Q: Here is the target, 3-hydroxydecanoyl-[ACP] dehydratase: MSREPQPIDADRIASLIPHQGAMSLWDRVLEWDDASIRLLAERHRDPAHPLRSGGRLRAVHLCEYGAQAMAVHGGLRASRAGGVARPGLLVALRVVALHVARIDDLPGALEGEARLLMDGDSGWQYQFRILHAGSLLAEGRAAVMPAPATQPD

And here is the starting 65-residue minibinder: DEIEKEFEELVKKLKDDPSFYFLVAIYFALVEDKELKKKLKKILKKYGKEEIIKSIEEAYKKYFE

Predicted complex (target, then binder):
Amino acid sequence: MSREPQPIDADRIASLIPHQGAMSLWDRVLEWDDASIRLLAERHRDPAHPLRSGGRLRAVHLCEYGAQAMAVHGGLRASRAGGVARPGLLVALRVVALHVARIDDLPGALEGEARLLMDGDSGWQYQFRILHAGSLLAEGRAAVMPAPATQPD
Amino acid sequence: DEIEKEFEELVKKLKDDPSFYFLVAIYFALVEDKELKKKLKKILKKYGKEEIIKSIEEAYKKYFE
């Protein structure tokens, strides 16, 4: 039972995560499996980027790119299993290293990587890395706790 | 100071965006200075978003319990 993979472009990415419009930051999934994902983003130089402030896109927002990489990975895993990703709450972000101050002036694409380190009843842990032209811009570990599936009555 | 100004600008722009929780959670995770974090909380309250503070603190507590 083989199917050609459906392209995972910006529209499909946005359908997998709660982020909408310009806040959906990734443009394409390059590859993924049950443990990891690689993605490409090309809009960080856009003056209208929603996370710009003071004319700059600061490197702290590479953590948002990381968080969305995790969310896209979760959505793809759930869809392959015939379900929908559980919403998650970011509860810890640690071992964060930011190697640049800003990214709005970097020519060429950003590459993202997220790797699932632990998938358990109490939550998920991911490592993320954001790269540009082969150079590491940011990395960190994120812990995500499951949100309630429904609100109680 | 510069972080505070930029945070307020982003809160004003994005407070009704579905992704707002993650933005706030990232700032709260990365800002360790106690006084600066208090200023970020005041900004959230100014824009009617103090419920996010509670959600972040409850999630942290549950994760580390």

Where does it sit?

A: Its first helix lies along the target loop from P50 to R58, its second between the target helix around E64 and the strand around L90, and its fourth against target V91 and M145. Every structure and effect here is a computer prediction, with no binding measurements behind it. Each mutant is compared with the reference, the best binder so far.

Q: Binder E9 hydrogen-bonds to target S53, and binder K13 to the backbone of target P50 and R52. How do E9L and K13Y affect the bound state?

A: It is predicted to be greatly destabilised, and no reliable pose emerges. The loop probably needs polar partners, though either replacement could be responsible.

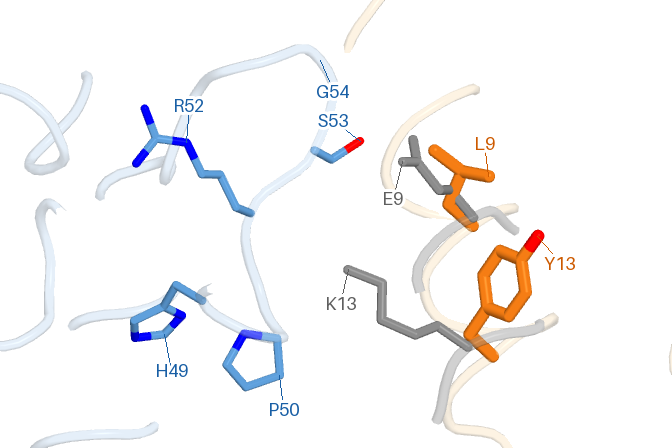
E9L and K13Y, with old side chains gray, new ones orange, and target residues including P50, R52 and S53 blue. Each close-up shows one of several predicted models, with close polar atoms joined by dashes; the text follows the consensus of the predictions, so the two can differ.

Q: Binder K13 holds that loop, while binder L23 grazes target L51, H61 and E64. Would K13W with L23V bind more strongly or weakly?

A: Much more weakly, by prediction. The binder again finds no settled position, perhaps for want of lysine's hydrogen bonds.

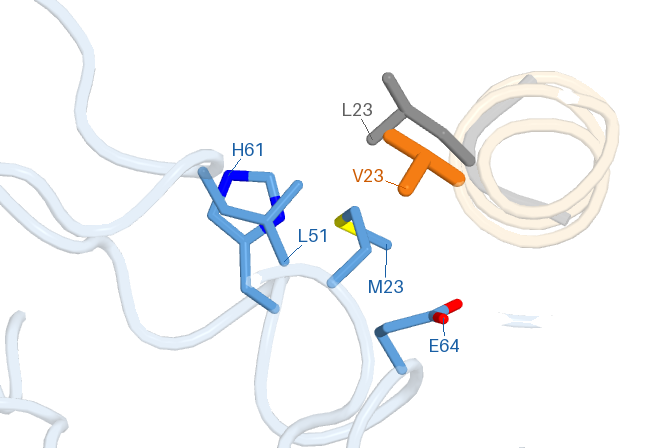
L23V near target L51, H61 and E64.

Q: Binder L30 touches target L93 and V96, and binder A59 meets target V91. Estimate the effect of L30V with A59Y.

A: Predicted binding improves, and this becomes the reference. Valine rests on target V60, while tyrosine spans target L89, V91, M145 and P148. Covering more nonpolar surface may help, but neither replacement is isolated.

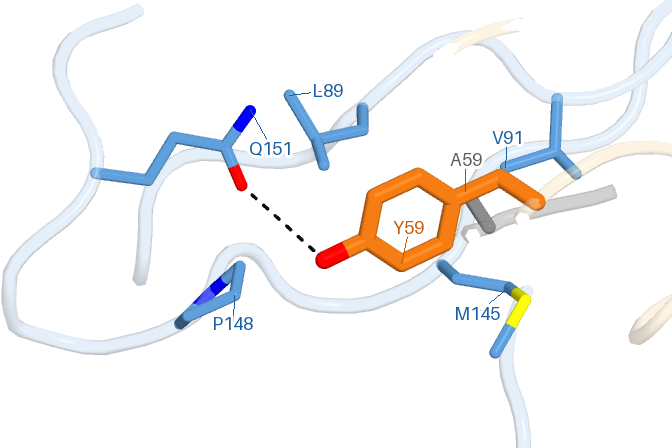
A59Y near target L89, V91, M145 and P148.

Q: Binder F22 lies against target A67 and L90, while binder E32 has no lasting contact. Does F22N with E32G at least match the reference?

A: It is predicted to surpass it, and both replacements carry forward. Asparagine hydrogen-bonds to the backbone of target L90, and glycine stays out of contact. A small polar group may suit that exposed backbone, though glycine could also contribute.

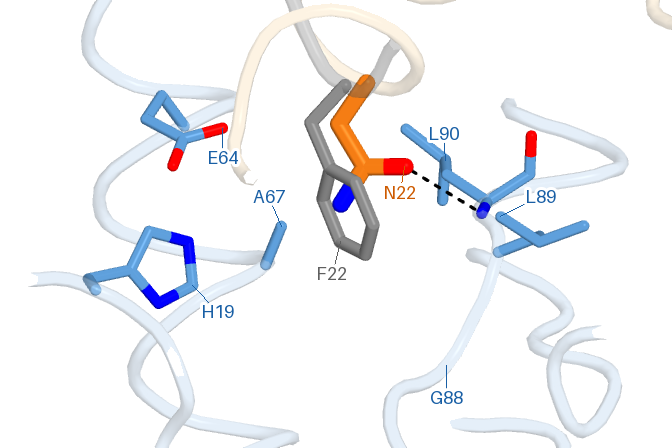
F22N near target E64, A67 and L90.

Q: Binder E6 forms salt bridges with target R56 and R58, and binder F64 touches target A92 and R94. Do E6D and F64E strengthen binding?

A: No, modelled binding stays about the same, so the reference stands. Aspartate keeps the bridge to target R58 and hydrogen-bonds to target S53, while the new glutamate disengages. Gains and losses may cancel.

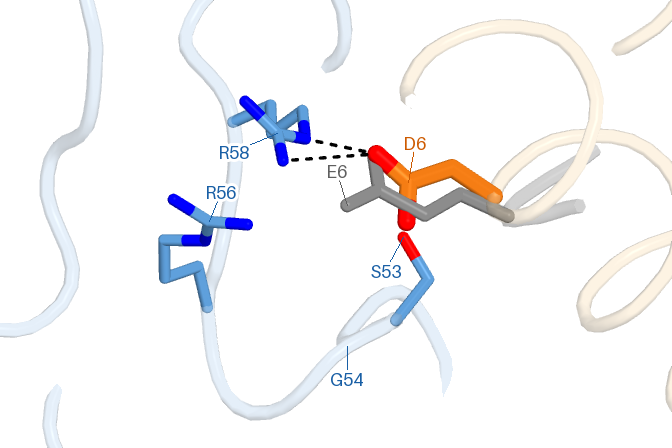
E6D near target S53, R56 and R58.

Q: Binder L14 rests on target M23, and binder S19 brushes target H19, M23 and E64. Characterise L14G with S19A.

A: Unfavourable: predicted binding suffers. Alanine picks up target M23, but glycine loses it. A methyl group probably cannot make up for the missing leucine.

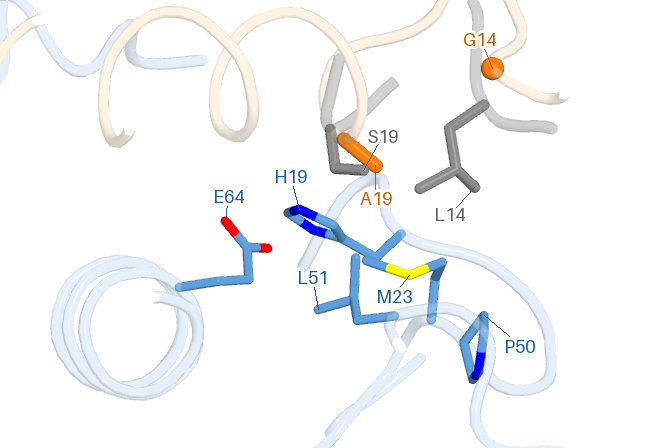
L14G and S19A near target H19, M23 and L51.

Q: What does L14K alone, replacing that partner of target M23, do to the bound state?

A: The modelled complex is destabilised. Lysine only skims target M23 and L51, suggesting that this greasy patch prefers leucine to a charged chain.

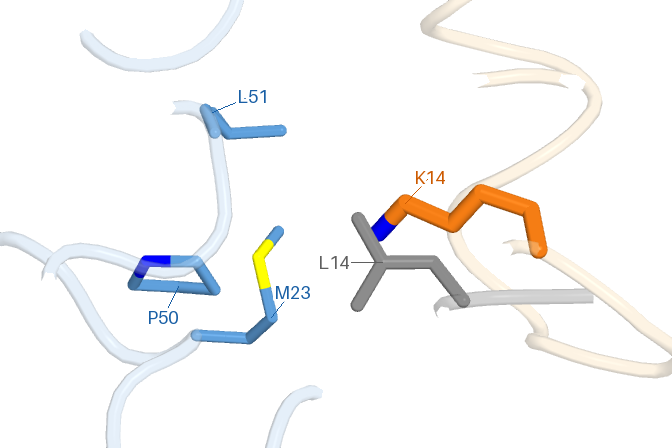
L14K near target M23, P50 and L51.

Q: Binder E6 pairs with target R56 and R58, and binder L23 lightly touches target L51 and H61. Is E6F with L23D stronger or weaker?

A: Far weaker in the prediction, and the pose shifts. Phenylalanine meets target L51, and aspartate hydrogen-bonds to target H19 but sits near target E64. Lost salt bridges and like-charge repulsion are both plausible causes.

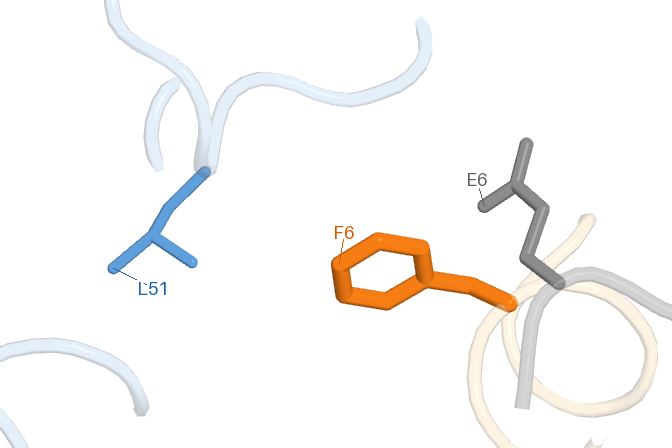
E6F near target L51, with the old binder laid onto the new pose.

Q: Binder I26 contacts target C63, E64, L90 and L93. Would I26Y improve, impair or maintain binding?

A: It is expected to improve it, making this the reference. Tyrosine touches target V60, H61, C63, E64 and L93, and hydrogen-bonds to that histidine. A larger ring with a polar tip seems to suit this mixed surface.

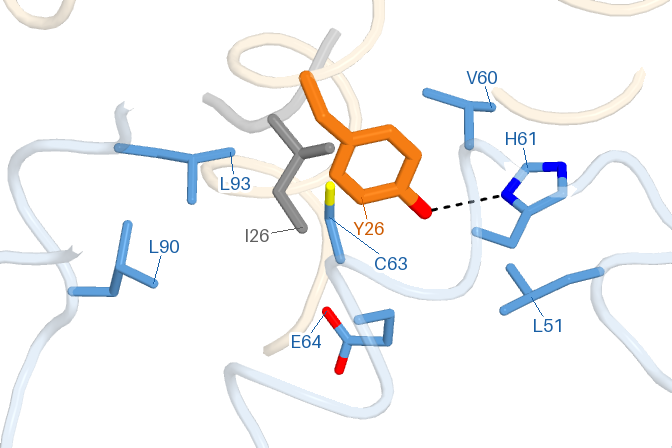
I26Y near target V60, H61, C63, E64 and L93.

Q: Binder F64 now lies against target A92, L93, R94, R141 and A142, with a backbone hydrogen bond to target R94. Does F64I keep up with the reference?

A: No, it is predicted to fall far short. Isoleucine holds no steady contact. The ring appears to have become an anchor, having had fewer partners when the F64E mutant was tolerated.

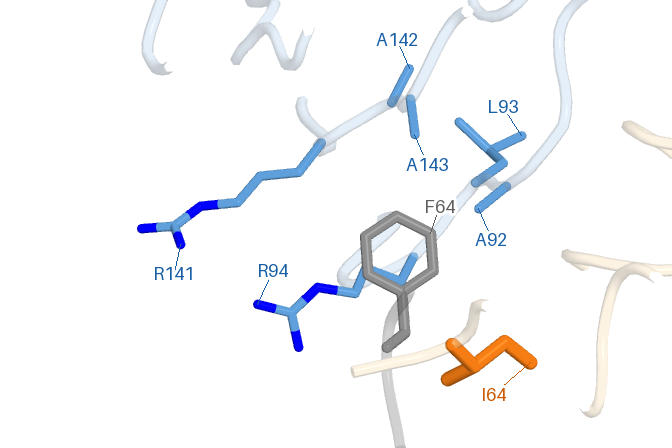
F64I near target A92, R94 and R141.

Q: Binder K13 hydrogen-bonds to the backbone of target P50, and binder P18 touches target P18 and H19. Do K13E and P18I strengthen binding?

A: No, computed binding is much weaker. Glutamate loses contact, and isoleucine merely brushes target L89. Glutamate cannot donate lysine's hydrogen bond, and losing proline may also loosen the binder's loop.

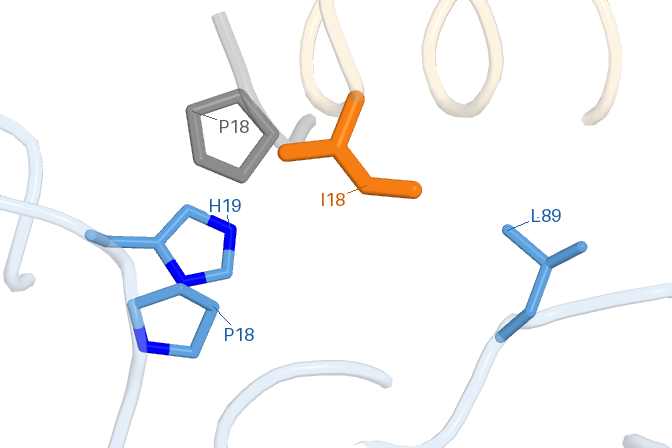
Binder P18I near target P18, H19 and L89.

Q: Binder D1 forms a salt bridge with target R56, and binder L14 covers target M23. Characterise D1A with L14I.

A: Very unfavourable in the model, with no dependable pose. The lost charge or the altered branching could matter, but there are no contacts to decide between them.

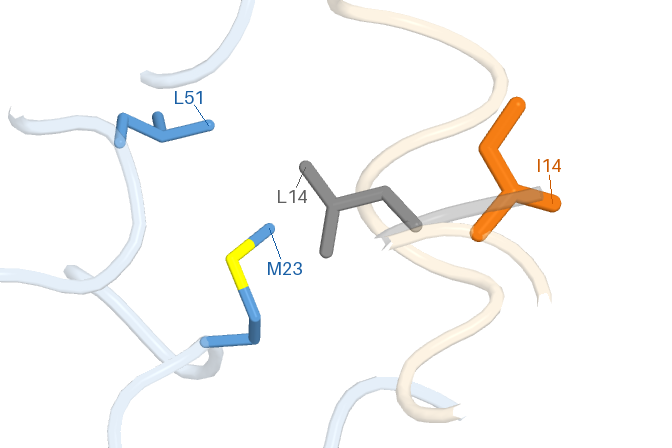
L14I near target M23 and L51, with the mutant laid onto the earlier pose.

Q: Binder N22 now hydrogen-bonds to target E64 and the backbone of target C63. How does N22P affect the bound state?

A: It is predicted to destabilise it. Proline still touches target L90 but makes neither hydrogen bond, which probably explains the decline.

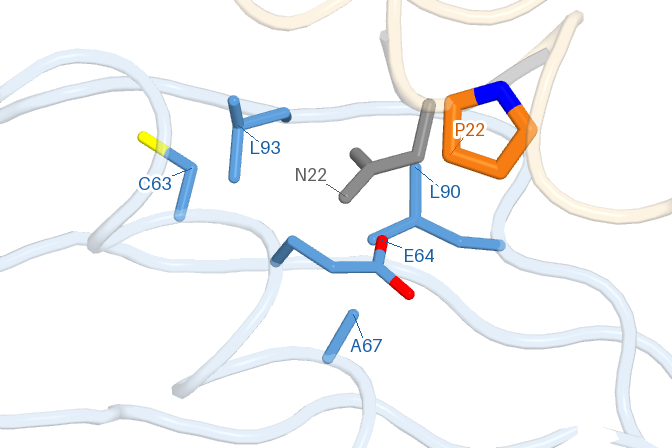
N22P near target C63, E64 and L90.

Q: Binder L10 sits against target L51 and S53. Would L10V give a stronger or weaker binder?

A: A much weaker one, by prediction. Valine only grazes target S53 and H61, and the salt bridge from binder E6 to target R56 disappears. Valine seems too short to seat the first helix.

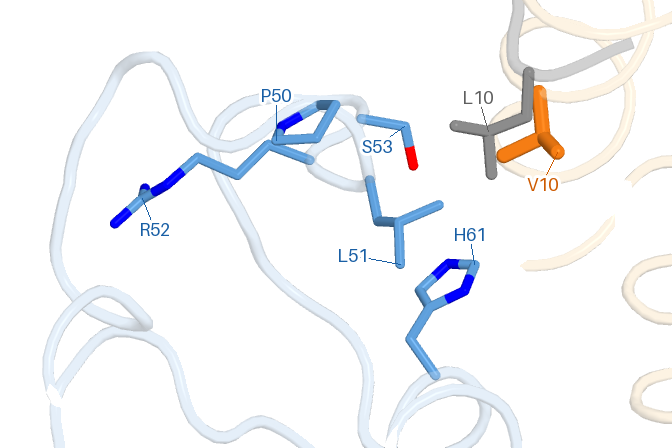
L10V near target L51, S53 and H61.

Q: Binder I52 has no lasting target contact, while binder Y59 touches target V91 and M145. What is your estimate for I52K with Y59F?

A: Modelled binding is impaired. Lysine stays out of contact and phenylalanine keeps both partners, so the contacts at these positions don't explain it.

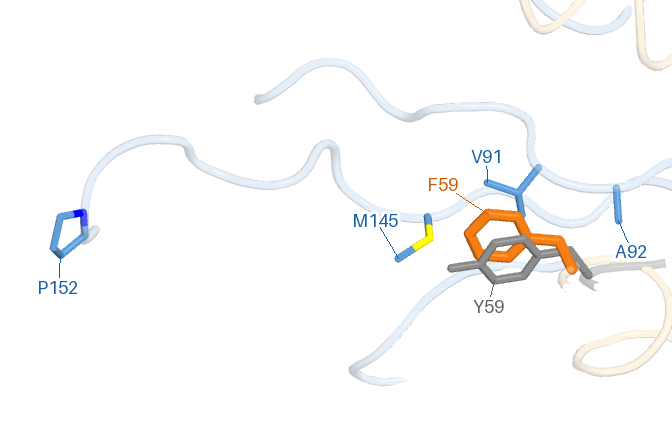
Y59F near target V91 and M145.

Q: Binder Y21 touches target L90 and hydrogen-bonds to the backbone of target V91, a residue binder Y59 also covers. Is Y21F with Y59V at least as good as the reference?

A: No, the prediction puts it far below. Phenylalanine moves to target L89 without the hydrogen bond, and valine keeps target V91 but loses target M145. The hydroxyl and the reach may both count.

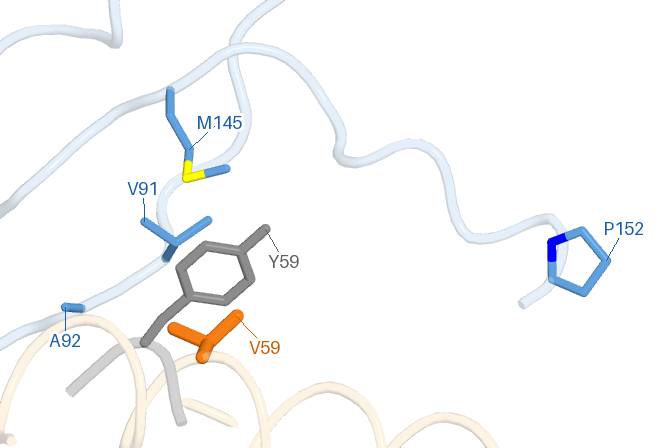
Y59V near target V91 and M145.

Q: Binder Y26 nestles around target H61, and binder Y59 spans target V91 and M145. Do Y26G and Y59I strengthen binding?

A: No, expected binding drops sharply. Glycine scarcely reaches target V60, C63 and L93, and isoleucine shifts to target A92. Removing both rings probably leaves too little packing.

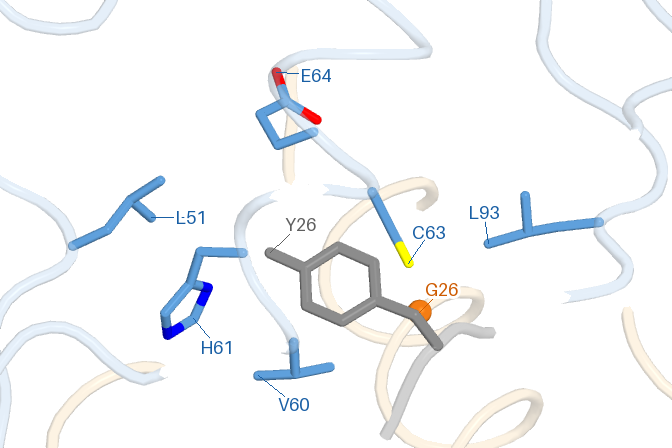
Y26G near target V60, H61, C63 and L93.

Q: Binder L23 grazes target H61, while binder Y60 touches target L93 and hydrogen-bonds to target R94. Characterise L23V with Y60W.

A: Strongly unfavourable for predicted binding. Valine skims target L51 and E64. Tryptophan lies along target L90 to L93 and bonds to the backbone there, but gives up target R94. Its bulk may reseat the binder, although L23V, also present in an earlier poor mutant, could be responsible.

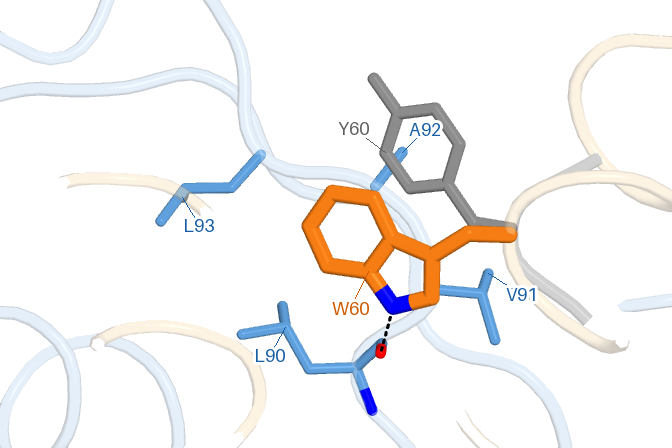
Y60W near target L90, V91, A92 and L93, with the old binder laid onto the new pose.

Q: Which design is best overall?

A: The one carrying F22N, I26Y, L30V, E32G and A59Y, predicted to bind far better than the start, with a confidently modelled interface: DEIEKEFEELVKKLKDDPSFYNLVAYYFAVVGDKELKKKLKKILKKYGKEEIIKSIEEYYKKYFE

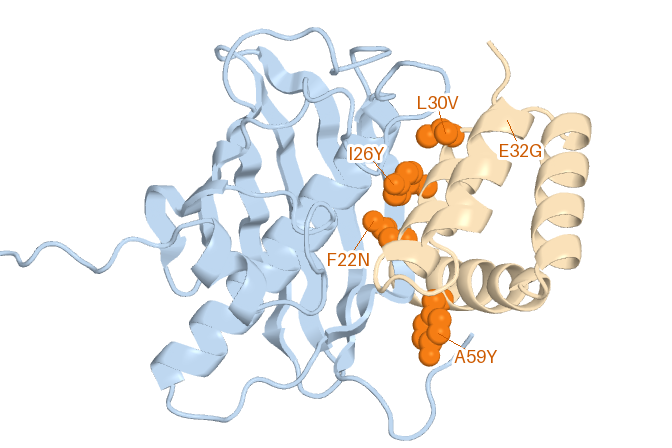
The final complex, with the target pale blue, the binder pale orange and changed side chains as orange spheres.

Q: What does this target want from a binder?

A: At the centre, the predictions favour binder Y26 against target V60, H61 and E64, with binder N22 supplying hydrogen bonds nearby. Along the target's strands they favour aromatic rings: most clearly binder F64 and, on evidence from paired replacements, binder Y21, Y59 and Y60.

On the binder's first helix they favour leucines at 10 and 14 for target L51 and M23, and probably an acid at 6 for the target's arginines and lysine at 13 for its loop backbone. They argue against shortening the nonpolar anchors, a charge at binder position 14, proline at 22, and possibly an acid at 23, close to target E64.